# Designing a nanobody against bat uteroglobin

Our target is uteroglobin from Microchiroptera.

Target sequence: MKLALSLLLVTLALCCSDANAKTCPALQNEARAFLLDIKPLFHSILKTFPAPEPAYHSTMAVKYCVDRMSFSNRHKIYDVVEAIVDKCNE

Starting nanobody: QVQLQESGGGLVQAGGSLRLSCAASGSLSSNNYMGWYRQAPGKQRELVAAIENDGNTAYANSVKGRFTISRDNAANTVYLQMNSLKPEDTAVYYCNVWNYRTPFRFTEYWGQGTQVTVSS

Backbone model:
Amino acid sequence: MKLALSLLLVTLALCCSDANAKTCPALQNEARAFLLDIKPLFHSILKTFPAPEPAYHSTMAVKYCVDRMSFSNRHKIYDVVEAIVDKCNE
Amino acid sequence: QVQLQESGGGLVQAGGSLRLSCAASGSLSSNNYMGWYRQAPGKQRELVAAIENDGNTAYANSVKGRFTISRDNAANTVYLQMNSLKPEDTAVYYCNVWNYRTPFRFTEYWGQGTQVTVSS
């Protein structure tokens, strides 16, 4: 599993190097809602993005699973996301 | 299978208050949430407030501090207390329920809507 974590970190680094100089605020708002907001608020934000209905269904199933983590752990994950976004915007 | 009945809408003067109720008939699992959406003429339906079965709430920014959502789990009923009403709150208010039986098996239910009109 250490290899899988290493591959994830390399993949995130490559995504940052390919991004525009600034990250879209709408994407950061969606990530916050996914990790930290309750399901109905996240769902309302998700619906502002055009997608097929099965994509919304699958995303809400994942949100159900995310919400079984403690708020403290979800917040730590968001702190990492925020740090990555800050580095990409430098 | 689950039927939603809204009540409590009507005409009110600006600065007034209304309390909406929505009763769910039928059975809900222990993992659900209830909420209120609204749709003004010519606008998209938007979330107003929602409450999970454990009591966690969320509100649209436009209603924070004025509206309070609550629920009675024994009666499967959600309430929306709307205070300090403004003309821009005029809309049809819809009750909404999401009921999860498993992470991948859930059903969304909608009420018929109740009109709220706030005159200046």

Every structure here is computed, and every effect comes from comparing predicted interfaces, not from measurement.

## N56W and F106H

We begin with N56W in the nanobody's CDR2 and F106H in CDR3, and predicted binding is reduced. Neither this design nor the starting one is placed reliably on the target, so contacts cannot tell us why. The starting sequence remains our reference, the best design so far, on which each new one is built.

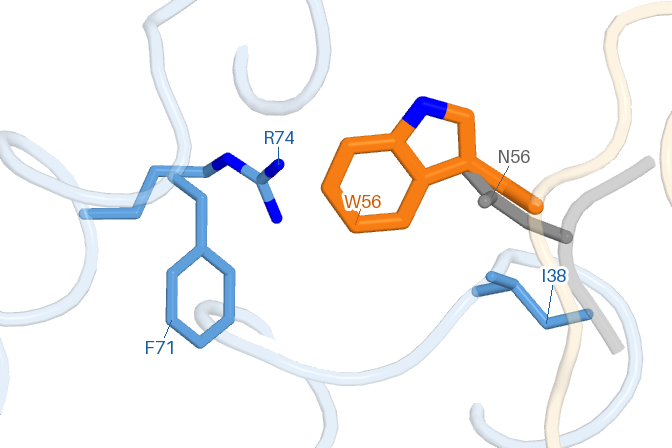
N56W near target I38, F71 and R74, with the old side chain in gray, the new one in orange and target residues in blue. Here and below, any dashes link polar atoms that lie close in one sampled model; the text follows the consensus of the predictions, so the two can differ.

## W98H and P103N

Next come W98H and P103N, both in CDR3, and predicted affinity decreases. The binding geometry is still too uncertain to interpret, and we keep neither mutation.

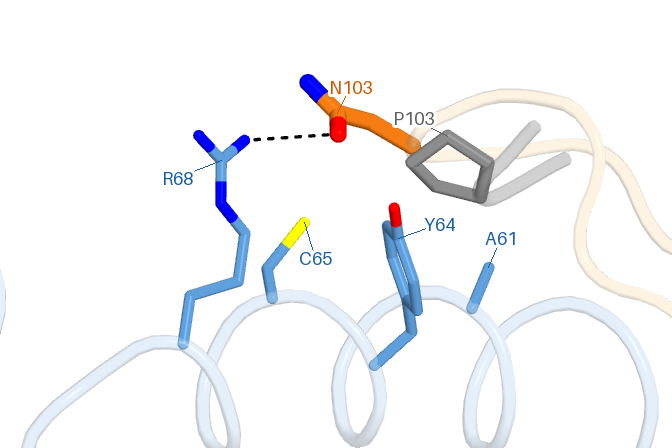
P103N beside target A61, Y64, C65 and R68.

## Y33D

With Y33D in CDR1, predicted binding is greatly improved. The nanobody now settles into a definite position, where D33 forms a salt bridge with target K39 and rests against target P40. A short acidic side chain apparently suits this spot beside a lysine better than a bulky ring does. This design becomes the reference.

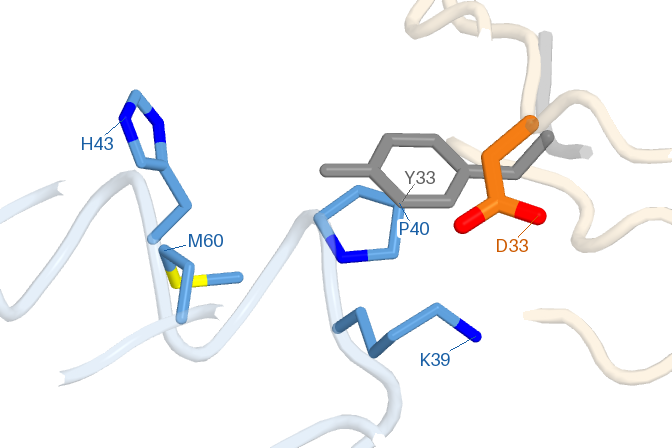
Y33D with target K39, P40, H43 and M60.

## N31D and Y100W

Now we add N31D in CDR1 and Y100W in CDR3, and predicted affinity increases. D31 keeps the asparagine's hydrogen bond to target Y64 and also presses against that residue. W100 retains the tyrosine's contacts with target K39 and Y64 and reaches M60 as well.

Elsewhere, binder W98 picks up target M60 and binder P103 picks up target C65, while binder D33 and E52 slip off target P40. The larger indole plausibly covers more nonpolar surface, but we cannot divide the credit. Both mutations go forward.

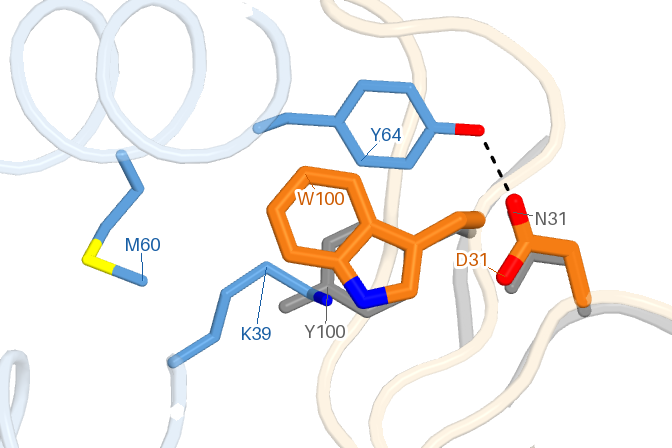
Y100W and N31D with target K39, M60 and Y64.

## W98L and F106W

The CDR3 pair W98L and F106W gives stronger predicted binding. W98 lies against target H43 and M60, whereas leucine sits between P40 and H43. At 106, tryptophan keeps the phenylalanine's contacts with target H57 and M60, gives up A61, and adds hydrogen bonding to H57 involving the backbone on each side.

Binder D33 and E52 regain target P40, and framework Y37 meets target S44. The whole face may be seating more snugly, and both mutations join the reference.

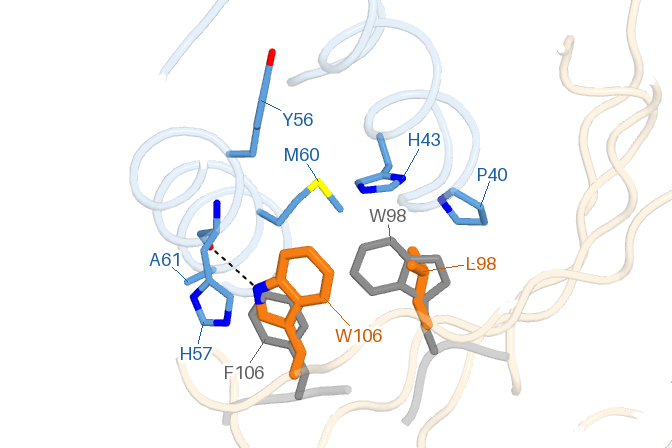
F106W and W98L among target P40, H43, Y56, H57, M60 and A61.

## N56I and E108R

When we combine N56I in CDR2 with E108R in CDR3, predicted binding is weaker. Both original residues only graze the target. Isoleucine now contacts target I38, and arginine lies against target H43 and hydrogen bonds to it. But the arginine also brings positive charge close to target K47, and binder D33 loses its salt bridge. Repulsion may outweigh the added contacts, so the reference stands.

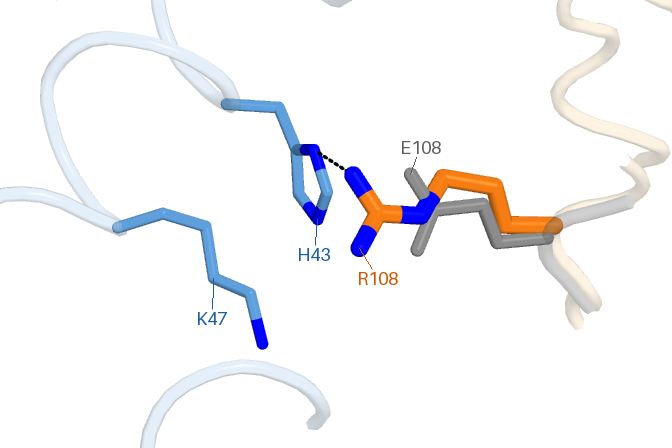
E108R beside target H43 and K47.

## I51L and W106F

I51L in CDR2, together with the reversion W106F, is expected to hurt. Position 51 loses its faint touch on target I38. Phenylalanine at 106 still meets target H57 and M60, and adds H43, but the hydrogen bonding to H57 disappears, and binder P103 leaves target C65. Those lost bonds are a reasonable suspect, although I51L may contribute. We keep neither.

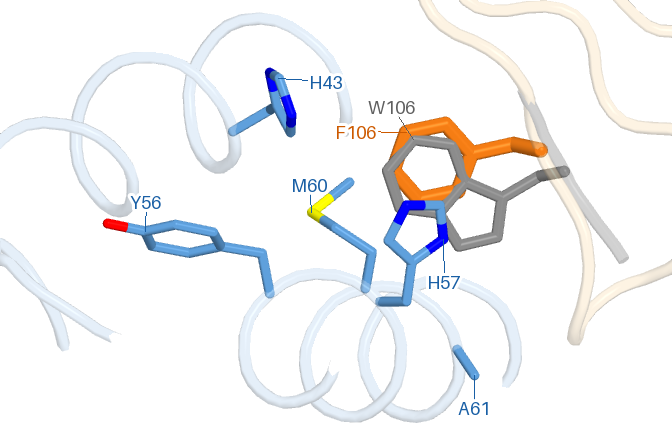
W106F with target H43, Y56, H57, M60 and A61.

## A50K and F104Y

With A50K in CDR2 and F104Y in CDR3, predicted affinity decreases sharply. Lysine touches target P40 just as alanine does, while tyrosine loosens the contact between position 104 and target A61. Binder W106 gains target H43, but framework L47 comes away from target L41 and S44. A long, charged side chain at 50 may be wedging the surfaces apart. We set the pair aside.

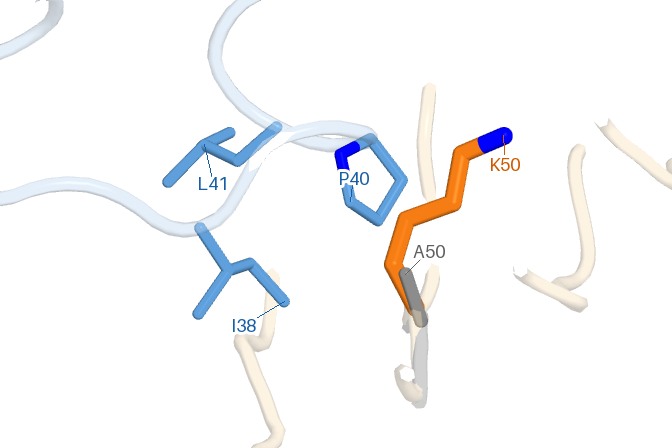
A50K near target I38, P40 and L41.

## T57V and P103F

T57V in CDR2 and P103F in CDR3 leave predicted binding essentially unchanged. Either residue at 57 only brushes target I38. F103 keeps the proline's contacts with target Y64 and C65 and adds A61, but binder F104 loses that same alanine. It looks as though one neighbor takes over from another, and the reference stays.

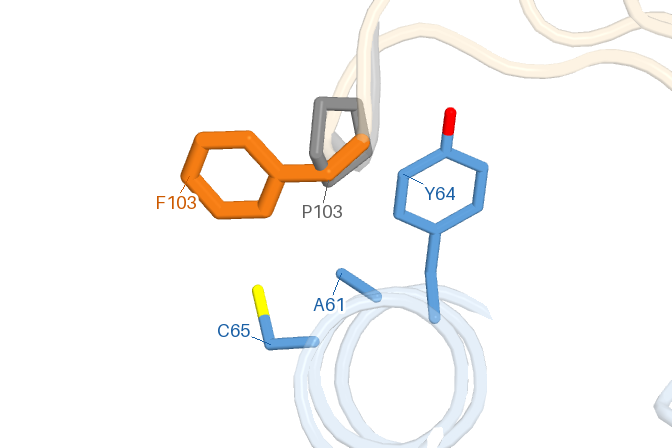
P103F with target A61, Y64 and C65.

## L98M and F104W

For L98M and F104W in CDR3, predicted affinity is about the same. Methionine keeps target H43 and trades P40 for M60, while the bigger ring at 104 still meets only target A61. These seem to be even exchanges of nonpolar contact, and neither is carried forward.

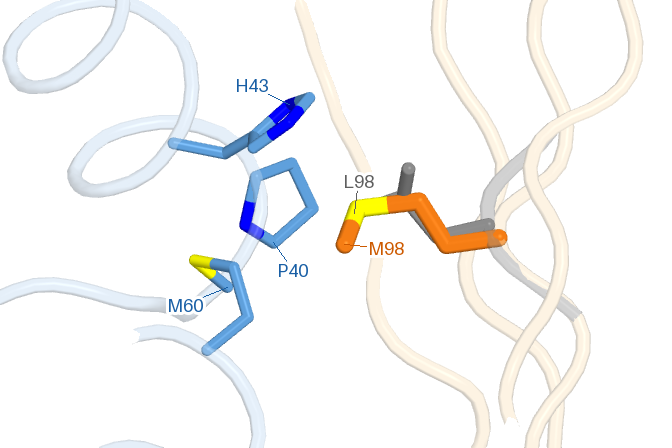
L98M with target P40, H43 and M60.

## L98S and W106F

Now take L98S with W106F: predicted binding is much weaker. The small, polar serine loses the leucine's hold on target P40 and H43. F106 merely skims target H43 and H57, without the tryptophan's hydrogen bonding or its contact with M60.

The earlier design with W106F retains L98 and suffers less. That suggests nonpolar bulk at 98 supports this patch, though the comparison is imperfect because that design also carries I51L. We stay with the reference.

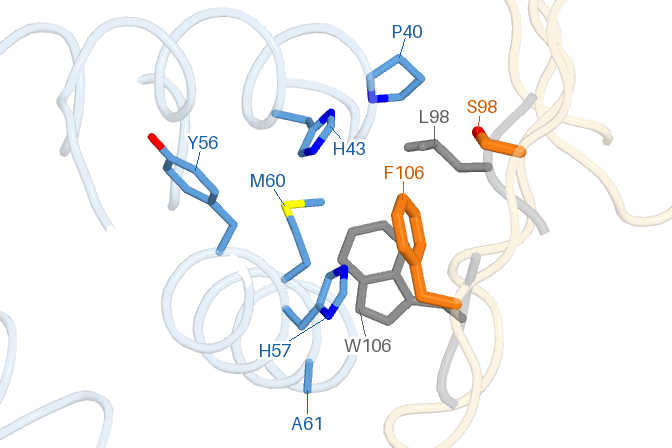
W106F and L98S among target P40, H43, Y56, H57, M60 and A61.

## E52D

E52D, alone in CDR2, makes no real difference to predicted binding. The glutamate lies against target I38 and P40, forms a salt bridge with K39 and hydrogen bonds to its backbone. Aspartate keeps only I38, and binder D33 loses its own salt bridge too.

Why is there no penalty? Shortening the side chain also removes a close approach to the negative target D67, which may compensate. Or those salt bridges may matter less than they appear to. We retain E52.

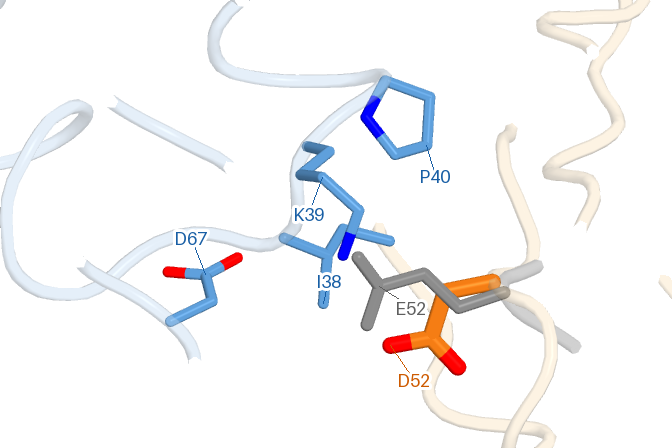
E52D with target I38, K39, P40 and D67.

## N56T and F104Q

After N56T in CDR2 and F104Q in CDR3, predicted affinity holds roughly steady. Threonine makes firmer contact with target I38 than asparagine does, while glutamine only grazes target H57 and A61. A small gain may offset a small loss, or neither may matter much. The reference is unchanged.

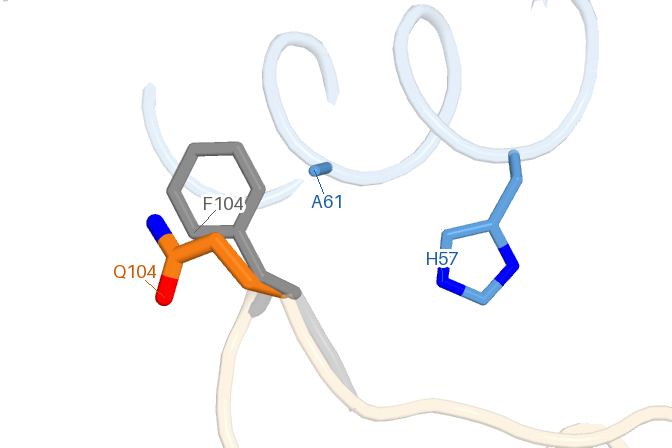
F104Q beside target H57 and A61.

## D33Y

Here we restore the CDR1 tyrosine with D33Y, and predicted binding is greatly reduced. Tyrosine touches target I38, K39 and P40, and replaces the salt bridge to K39 with a hydrogen bond. Meanwhile, binder E52 loses its bonds to K39 and its contact with P40.

Since E52D sheds the salt bridges at no evident cost, their loss alone is an unlikely explanation. The ring's bulk may also disturb the local fit. D33 stays.

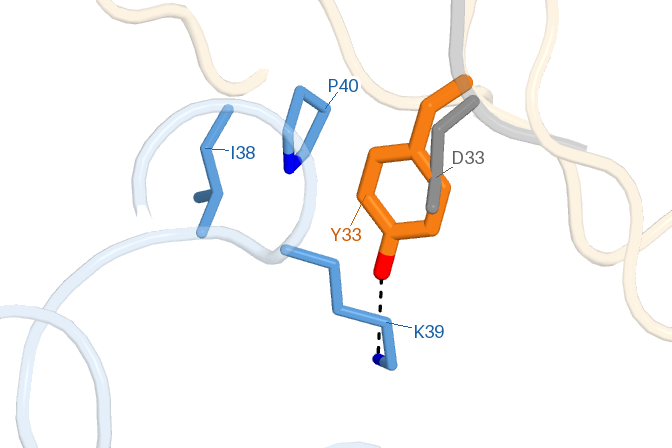
D33Y with target I38, K39 and P40.

## F104Y

With F104Y by itself in CDR3, predicted binding is effectively unchanged. Either ring rests on target A61, and the hydroxyl finds no new partner. We keep F104, but we learn that A50K is the likely source of the large drop when the two mutations come together.

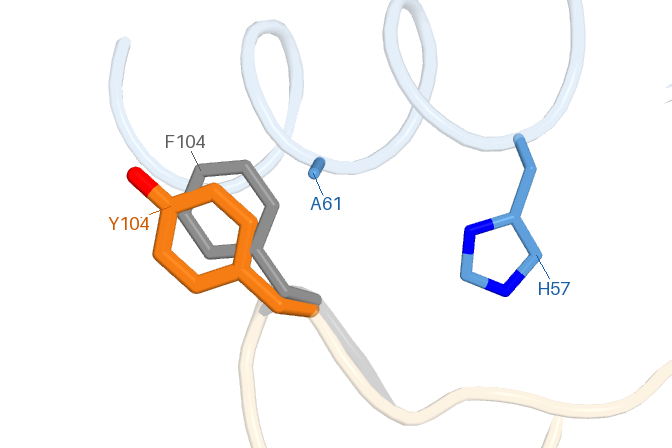
F104Y beside target H57 and A61.

## T57Y and F104V

Pairing T57Y in CDR2 with F104V in CDR3 is expected neither to help nor to hurt. Even tyrosine at 57 scarcely reaches target I38, and valine retains only a light touch on target A61 and H57. Both positions appear peripheral, and we adopt neither mutation.

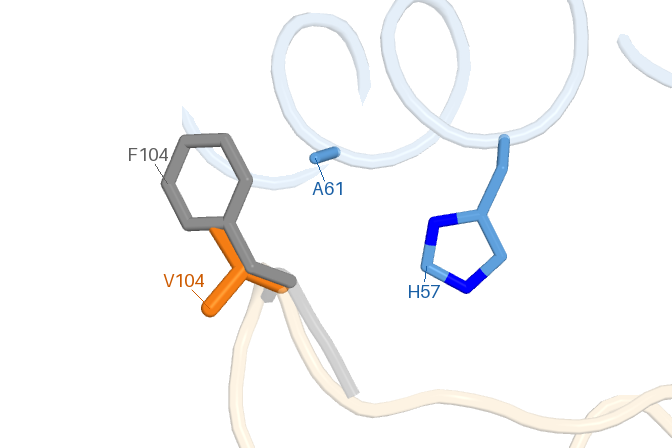
F104V beside target H57 and A61.

## A50Y and E52D

With A50Y and E52D in CDR2, predicted affinity decreases steeply. Tyrosine adds target I38 to the alanine's contact with P40, but D52 has no lasting contact with the target. Binder D33 leaves target P40, and framework Y37 and L47 both leave target S44.

Because E52D alone is tolerated, suspicion falls on A50Y. As with lysine, a large residue here seems to push the framework away. We keep the reference.

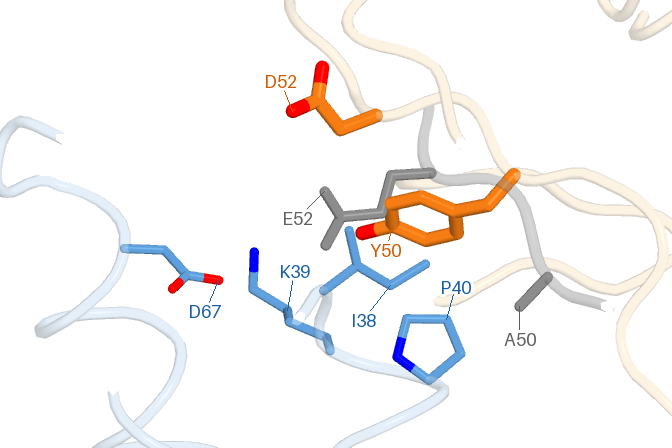
E52D and A50Y with target I38, K39, P40 and D67.

## What this target wants from a binder

The best design overall carries N31D, Y33D, W98L, Y100W and F106W. Its interface is confidently modelled, and its predicted binding is far stronger than the starting nanobody's.

Final sequence: QVQLQESGGGLVQAGGSLRLSCAASGSLSSDNDMGWYRQAPGKQRELVAAIENDGNTAYANSVKGRFTISRDNAANTVYLQMNSLKPEDTAVYYCNVLNWRTPFRWTEYWGQGTQVTVSS

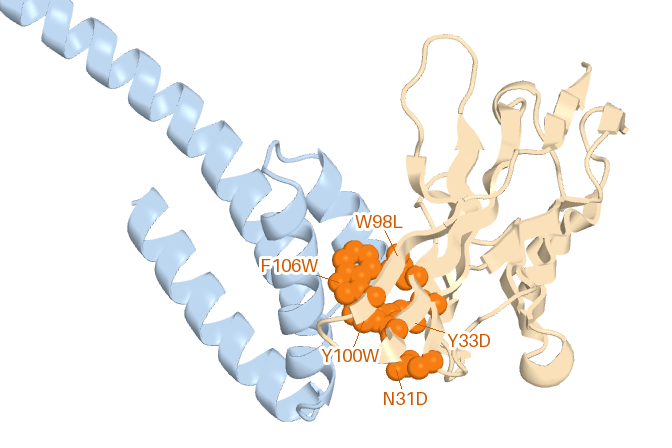
The whole final complex, with the target in pale blue, the binder in pale orange and side chains that differ from the start as orange spheres.

The site is mostly helical. Around target K39 and P40, the predictions favor compact binder residues: aspartate at 33, our clearest single effect, and alanine at 50, with either acidic residue at 52. That arrangement leaves room for the binder's framework to meet target L41 and S44.

Across the rest of the site, they favor broad packing supported by hydrogen bonds. Leucine or methionine at binder 98 meets target H43, and tryptophan at 106 engages target H57 and M60. Tryptophan at 100 spans target K39, M60 and Y64, while aspartate at 31 bonds to that same Y64. The evidence for these choices comes from paired mutations. Binder positions 57 and 104 accept varied side chains.

The predictions argue against tyrosine at binder 33 and bulk at 50 and, more tentatively, against serine at 98, phenylalanine at 106 and positive charge near target K47. Above all, they disfavor a side chain that gains contacts for itself while pulling its neighbors off the target.